Mutating a minibinder against an Enterococcus LysR-family regulator

The target is a putative LysR-family transcriptional regulator from Enterococcus.

Target sequence: MTIEKLEYFYTIAKYNSISKAASELHVSKSTLSASLKDLESELGHLLFNRNGNSLTLNSYGDKIVQSVYIILNEAKKMKLNLHEMIENPVMRLGFGNTSLMYKVTENEDQLNRFWECYHGSSFELLNKLENHELDFVITSADVNSPVLKKEQLIELKMYLCVSREIKQEIEEEGFSCLTNYPFLFLPHHLDHLEATKSVLEMLQLTSPLVCCYDTLMLTRLIEKSKGVYAVISLRKEQLQEIDSKLFFLPIERKQKFYLYRNVSSSVFVQPGQIKATLQKLLET

Starting binder sequence: MSKLDIDLKDLRLPFLVYYPGEDEPVELELKVNEDGDLVLEINGKIKNPKIFKDFLKDVGEITGVDEDEDFKEEFKEILEYFDELDEEMK

Computed backbone of the complex, before any changes:
């Protein structure tokens, strides 16, 4: 196991594509595929499910991806820790939504600084922000605190991801037909679970929410007309790239995301510059 | 072989089911236990047995457990349990 193999794994996970990862890393697809195969052999498990020309993390991949990210960031930090007075310190960002996190991290080289990105519930992330363990938090939770500064960052349209058959049923009967279907979510996506509860409330539905094993099972269940998946526009775009049998219906709800910082933070970069940068990255 | 690249002997699929107005989920796990038996563990009460039965039928198809010679009869019994739950709730 090498830093390079971990970097290749993480990049494949970020883009859900060996081809896109190969392009980003400036290596051949065969090099990446061989490196992934060697890592999987060493760990004793496959780390991805395949879906056509796309790869998605399986449960084993999900278990290790945060550890891989930590290892890669510690390797990057070694240069920074040799210089106590760093002009561009590592910026620690917490995200309540993984689709936003991946959108930001795909462009981190444009910011001329290192980013540490963490995913978690809004409660966990805001606690870390209060304790100076993070520099910024991006989340949909709307919290008022005397020690945190909150600014609206972006609003994203929401959609229901459904099968063709359920799409037709909605067109004929309206959203009330959805009470016959579970709403699906992924493990460890607590902010999405809360957003989905809000969608159910808005649509006046009593559907159960069911946690699925991984993205592949979730999309297969949707294709078989066995569930509904509420998503923001960034997640819709990701799913459209990997599965053409999914249909997306807009709903009259936008998900607001806020940028939080500690009022006593000593970050070198002006908060307004960070907000503008994040808006630019998320809007592209 | 599993359509999810899972060896069925290692099958372990957790599900959490949240109902409106309730803080605690119903916890379920479809798994092959240490004795090699396919079991569904349930902690809590399923309120919509028909909907969950239909959901599990397709989980079985996706994983391949519904056609596996070692597990298909046990899986059928798991699905029939939800028919019994549905009758009890009437």
């Amino acid at each position: 196991m090498t830093i390079e193999k971990l970097e290749y794994f993480y990049t494949i996970a970020k883009y859900n594509s060996i081809s896109k990862a190969a392009s980003e890393l400036h290596v051949s697809k065969s090099t990446l595929s061989a490196s992934l195969k060697d890592l999987e052999s060493e760990l004793g498990h496959l780390l991805f499910n395949r879906n056509g020309n796309s790869l998605t993390l399986n449960s084993y991949g999900d278990k290790i991806v945060q550890s891989v990210y930590i290892i890669l960031n510690e390797a990057k930090k070694m240069k920074l820790n040799l210089h106590e007075m760093i002009e561009n310190p590592v910026m620690r960002l917490g995200f309540g939504n993984t689709s936003l996190m991946y959108k930001v991290t795909e462009n981190e080289d444009q910011l001329n600084r290192f980013w540490e990105c963490y995913h978690g519930s809004s409660f966990e992330l805001l606690n870390k922000l209060e304790n100076h363990e993070l520099d910024f938090v991006i989340t949909s939770a709307d919290v008022n605190s005397p020690v945190l500064k909150k600014e609206q960052l972006i609003e994203l349209k929401m959609y229901l991801c459904v099968s063709r058959e359920i799409k037709q049923e909605i067109e004929e009967e309206g959203f009330s037909c959805l009470t016959n279907y579970p709403f699906l979510f992924l493990p460890h996506h607590l902010d999405h679970l809360e957003a989905t509860k809000s969608v159910l409330e808005m649509l006046q539905l009593t559907s159960p929410l069911v946690c699925c094993y991984d993205t592949l099972m979730l999309t297969r269940l949707i294709e078989k007309s066995k569930g509904v998946y509420a998503v923001i526009s960034l997640r819709k775009e990701q799913l459209q790239e990997i599965d053409s049998k999914l249909f997306f219906l807009p709903i009259e709800r936008k998900q607001k995301f806020y940028l939080y910082r500690n009022v006593s933070s000593s970050v070198f970069v002006q908060p307004g510059q960070i907000k503008a940068t994040l808006q630019k990255l998320l809007e592209t | 072989m599993s359509k999810l690249d899972i060896d069925l002997k290692d099958l372990r699929l957790p599900f959490l089911v949240y109902y409106p107005g309730e803080d605690e989920p119903v916890e379920l796990e479809l798994k092959v236990n240490e004795d090699g038996d396919l079991v569904l563990e349930i902690n809590g009460k399923i309120k919509n047995p028909k909907i969950f039965k239909d959901f599990l039928k397709d989980v079985g198809e996706i994983t391949g457990v519904d056609e596996d010679e070692d597990f298909k009869e046990e899986f059928k019994e798991i699905l029939e349990y939800f028919d019994e739950l549905d009758e009890e709730m009437k």

All structures and binding effects described here are computed predictions rather than measurements.

The first candidate, I51V, is predicted to leave binding about the same. Ile51, in the binder's first helix, rests against the target's Asn180 and Pro182. Valine is one carbon shorter and makes no steady contact, which suggests that this patch contributes little. The starting design remains the parent.

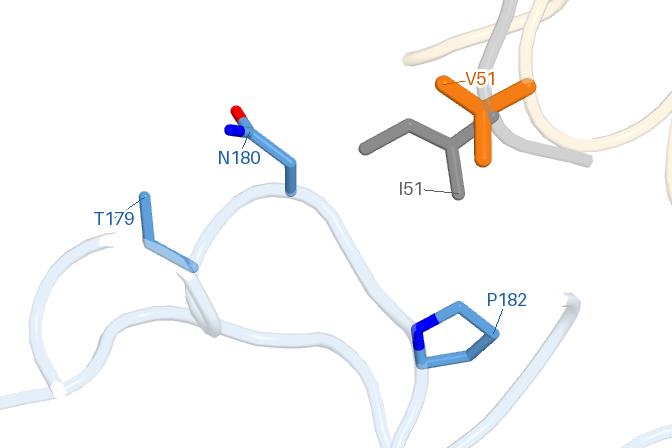
I51V near the target's Thr179, Asn180 and Pro182, with the old side chain gray, the new one orange and target residues blue. Throughout, dashed lines are the polar contacts of just the one model drawn; the description keeps to bonds found in a majority of the models.

V17K comes out behind in the prediction and is dropped. Val17, on the binder's first strand, lies against the target's Val210. With lysine the complex cannot be modelled reliably, so its contacts are unknown, but a charged side chain is probably a poor neighbor for that nonpolar residue.

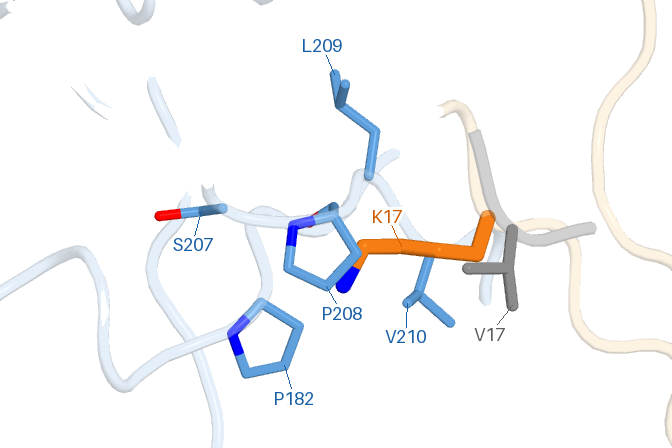
V17K laid onto the parent's pose, near the target's Pro208, Leu209 and Val210.

The pair F55E/I62L is predicted to destabilize the complex severely. In the parent's first helix, Phe55 sits among the target's Leu184, Val210, Cys212 and Leu221, while Ile62 meets the target's Arg220, Leu221 and Lys224. No dependable binding arrangement emerges for the candidate, and it is discarded. Burying glutamate in a hydrophobic pocket is the likelier problem, although the two mutations cannot be separated here.

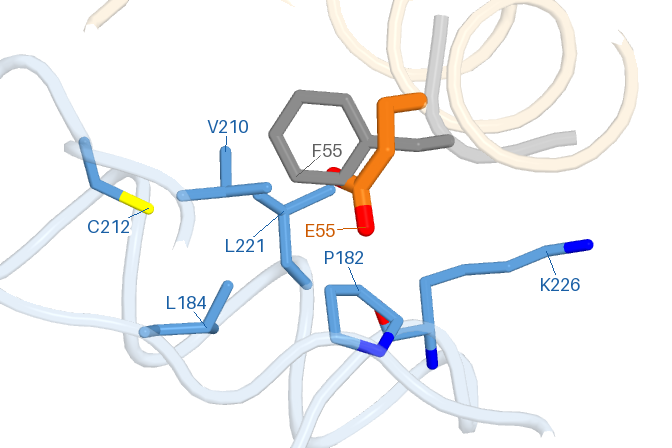
F55E among the target's Leu184, Val210, Cys212 and Leu221.

I42T/D58S is expected to be a much stronger binder. Position 42, on the binder's third strand, has no steady target contact as either isoleucine or threonine. In the first helix, Asp58 lies against the target's Lys224 and Lys226 and forms a salt bridge with the latter, whereas Ser58 simply touches Lys226. The binder's Asp54 also loses its contact with that lysine. These losses do not explain the gain, and neither mutation can be credited alone. Both are carried into the new parent.

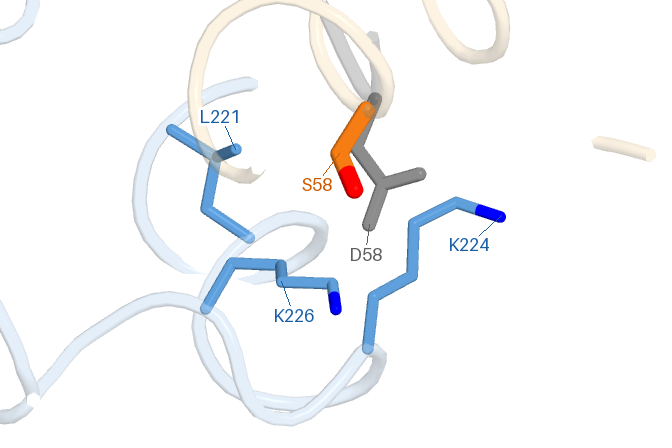
D58S beside the target's Leu221, Lys224 and Lys226.

With N48V, predicted binding is essentially unchanged. Asn48, in a binder loop, only grazes the target's Pro208, and valine settles against it more fully. Nonpolar side chains suit a proline ring, but the added contact brings no evident benefit, so the parent stays.

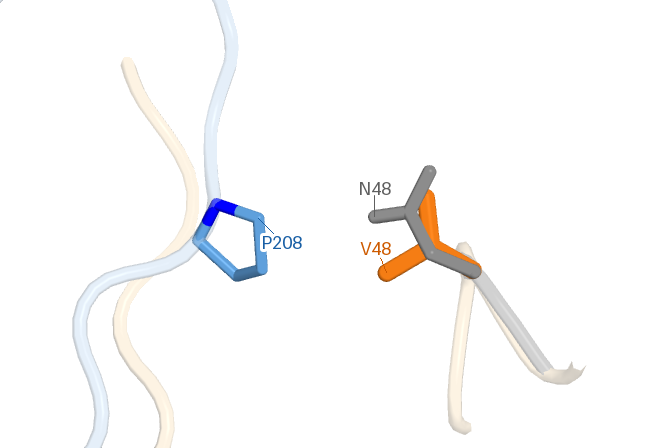
N48V next to the target's Pro208.

L13Y comes out level with the parent in the prediction and is not kept. Leucine and tyrosine both lean on the target's Met217 from the binder's first strand. Elsewhere, the binder's Phe15 and Ile62 gain contacts with the target's Val210 and Met217, respectively, while the binder's Leu4 and Phe55 lose theirs with Met217 and Cys212. The larger ring seems to redistribute packing without improving it.

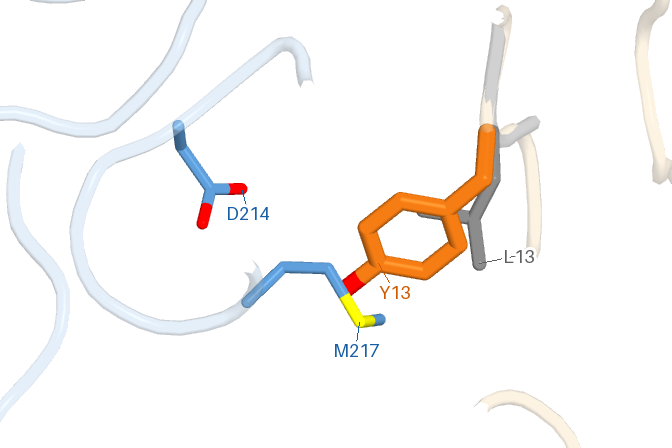
L13Y near the target's Asp214 and Met217.

Y18E/I51V is predicted to diminish binding. Tyr18, on the binder's first strand, covers the target's Phe185, Leu193 and Leu209 and forms a backbone hydrogen bond with Leu209. Glutamate keeps that bond and the Leu209 contact and adds a salt bridge to the target's Lys197, but leaves Phe185 and Leu193. The binder's Val51 only brushes the target's Asn180 and Pro182. Since I51V alone was neutral in the earlier parent, the lost ring is the probable cause: a salt bridge appears not to repay the hydrophobic packing. Neither mutation is retained.

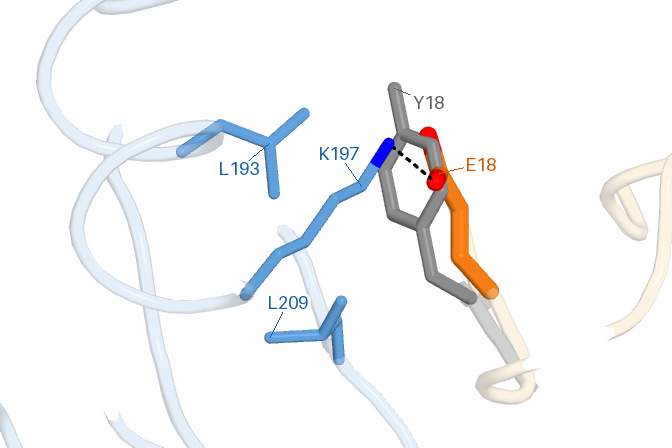
Y18E near the target's Leu193, Lys197 and Leu209.

The prediction puts S58N/I62V behind the parent. In the binder's first helix, Asn58 reaches the target's Lys224 as well as Lys226, and Asp54 gains a salt bridge to Lys226. Val62, however, touches the target's Met217 and Arg220, giving up isoleucine's contacts with Leu221 and Lys224. That lost packing may outweigh the gains, though either mutation could be responsible. The parent stands.

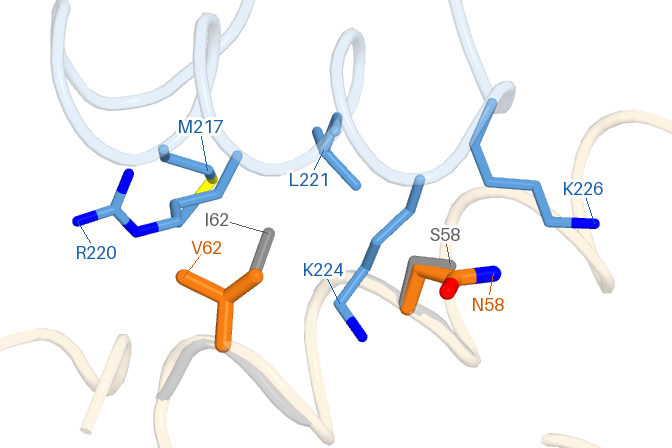
S58N/I62V among the target's Met217, Arg220, Leu221, Lys224 and Lys226.

F55E/S58D is expected to be a far weaker binder and is set aside. It restores aspartate at a position facing the target's Lys226 and replaces the ring that lies against the target's Val210, Cys212 and Leu221. Once again, a candidate carrying Glu55 yields no trustworthy model of the complex. This points to the charge at position 55, but undoing D58S may also contribute.

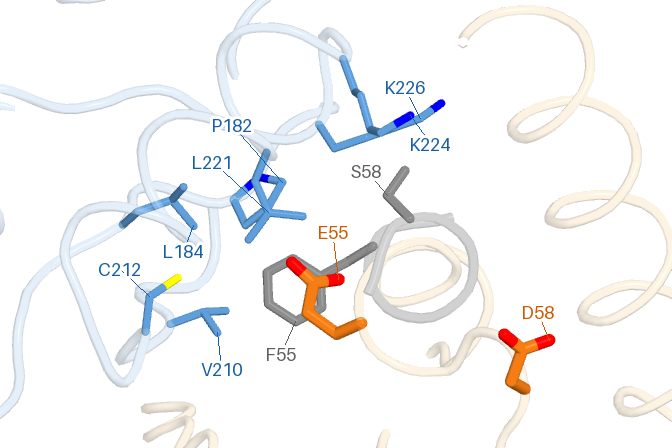
F55E/S58D laid onto the parent's pose, near the target's Val210, Cys212, Leu221, Lys224 and Lys226.

L4I makes little difference to predicted binding. In this loop near the binder's N terminus, both side chains contact the target's Leu216 and Met217. They match in size and hydrophobicity, and the site appears indifferent to their branching. Leu4 stays.

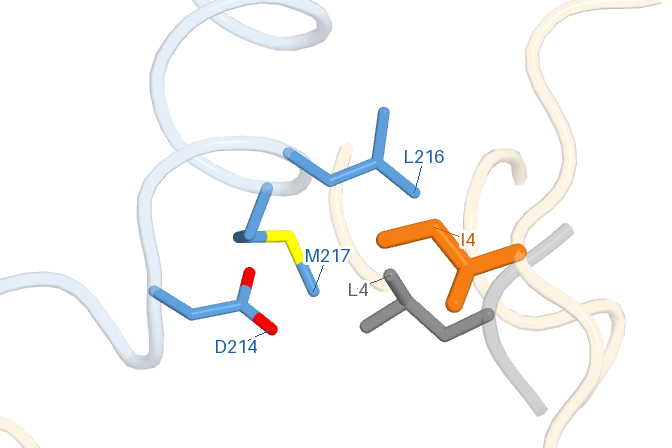
L4I beside the target's Asp214, Leu216 and Met217.

F55S falls far behind in the prediction. Where the binder's phenylalanine fills the space by the target's Val210, Cys212 and Leu221, serine only skims Pro182, Leu221 and Lys226. Some new contacts form elsewhere, but the binder's Leu16 loses its backbone hydrogen bond to the target's Cys211, and the binder's Val17 parts from Val210. Serine is uncharged, so removing the ring is evidently costly in itself, perhaps because it helps hold the paired strands in place. Phe55 is kept.

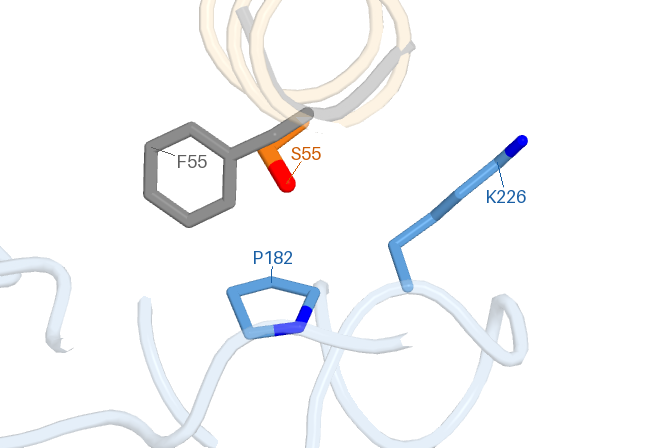
F55S near the target's Pro182 and Lys226.

V17I is predicted to boost binding. The binder's Val17 rests on the target's Val210, while isoleucine only lightly touches Pro208, Leu209 and Val210. Along the same binder strand, Phe15 gains contacts with the target's Val210 and Cys212, and Leu16 shifts its packing from Cys211 to Tyr213, although the helix's Phe55 loses touch with Cys212. The benefit may therefore come from how the strand settles. Unlike the lysine tried earlier, isoleucine keeps this position nonpolar. This candidate becomes the parent.

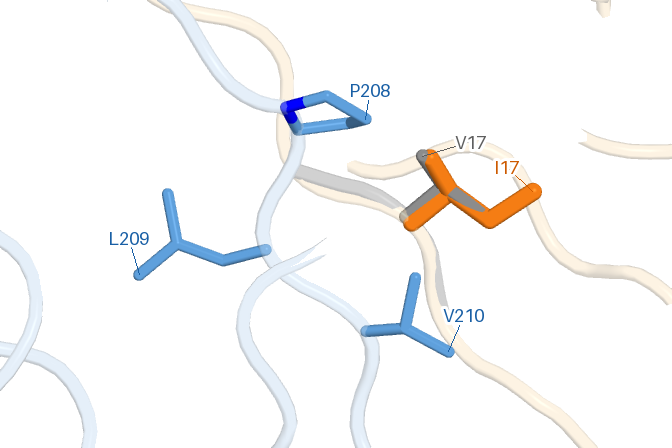
V17I beside the target's Pro208, Leu209 and Val210.

I62V, now on its own, is predicted to destabilize the complex greatly. The binder's Ile62 spans the target's Met217, Arg220, Leu221 and Lys224, but valine reaches only Arg220 and Lys224. The recently gained contacts of the binder's Phe15 and Leu16 also vanish, as some earlier ones return. Both Val62 candidates lose Leu221, suggesting that isoleucine's extra carbon is needed to reach it. The mutation is rejected.

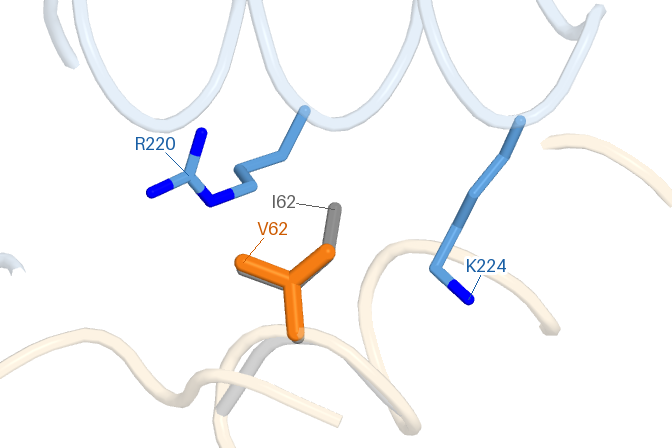
I62V near the target's Arg220 and Lys224.

M1W is expected to bind about as well as the parent and is not adopted. Neither methionine nor tryptophan makes steady target contact from the binder's N terminus, so the large ring apparently has nothing to engage.

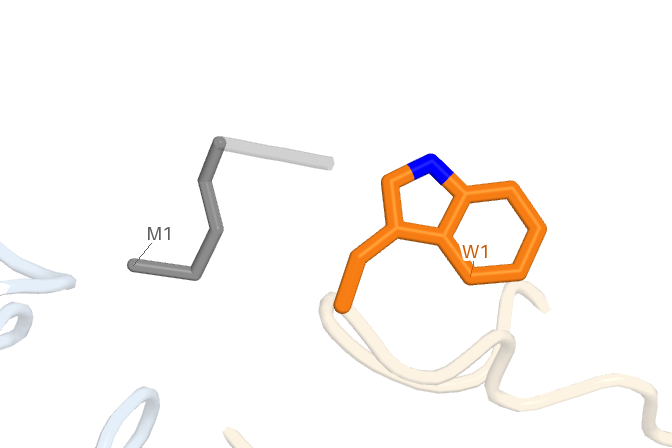
M1W, with no target residue close enough to be drawn.

The best design overall carries V17I, I42T and D58S. It is predicted to be a much stronger binder than the starting design, and its interface is modelled with confidence.

Final binder sequence: MSKLDIDLKDLRLPFLIYYPGEDEPVELELKVNEDGDLVLETNGKIKNPKIFKDFLKSVGEITGVDEDEDFKEEFKEILEYFDELDEEMK

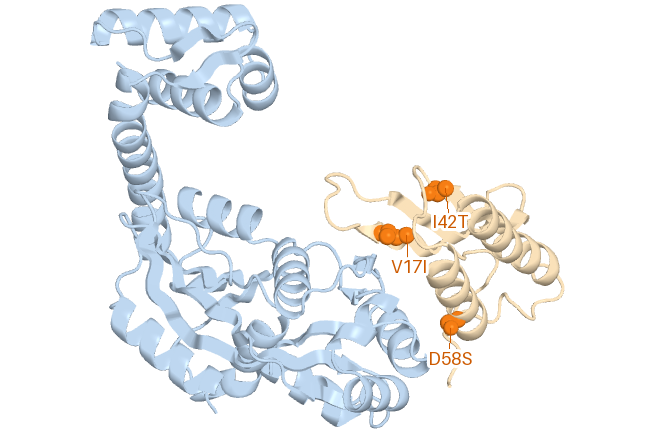
The whole final complex, with the target pale blue, the binder pale orange and the side chains that differ from the start as orange spheres.

Against this target, the predictions favor a binder strand paired with the target's strand, next to a helix that supplies hydrophobic bulk. The binder's Leu16 and Tyr18 make backbone hydrogen bonds to the target's Cys211 and Leu209. Binder position 18 appears to want a ring over the target's Phe185 and Leu193, and position 17 a nonpolar branched side chain, preferably isoleucine. On the helix, the models favor phenylalanine at 55, against the target's Val210 and Leu221, and isoleucine at 62, reaching Met217 and Leu221. Serine at binder position 58 is favored together with threonine at 42, though their separate roles are unresolved.

Binder positions 1, 4, 13, 48 and 51 tolerate the substitutions tried without predicted gain. The computed results argue against introducing charge at 17, 18 or 55, shrinking the side chains at 55 or 62, and trading hydrophobic packing for a salt bridge.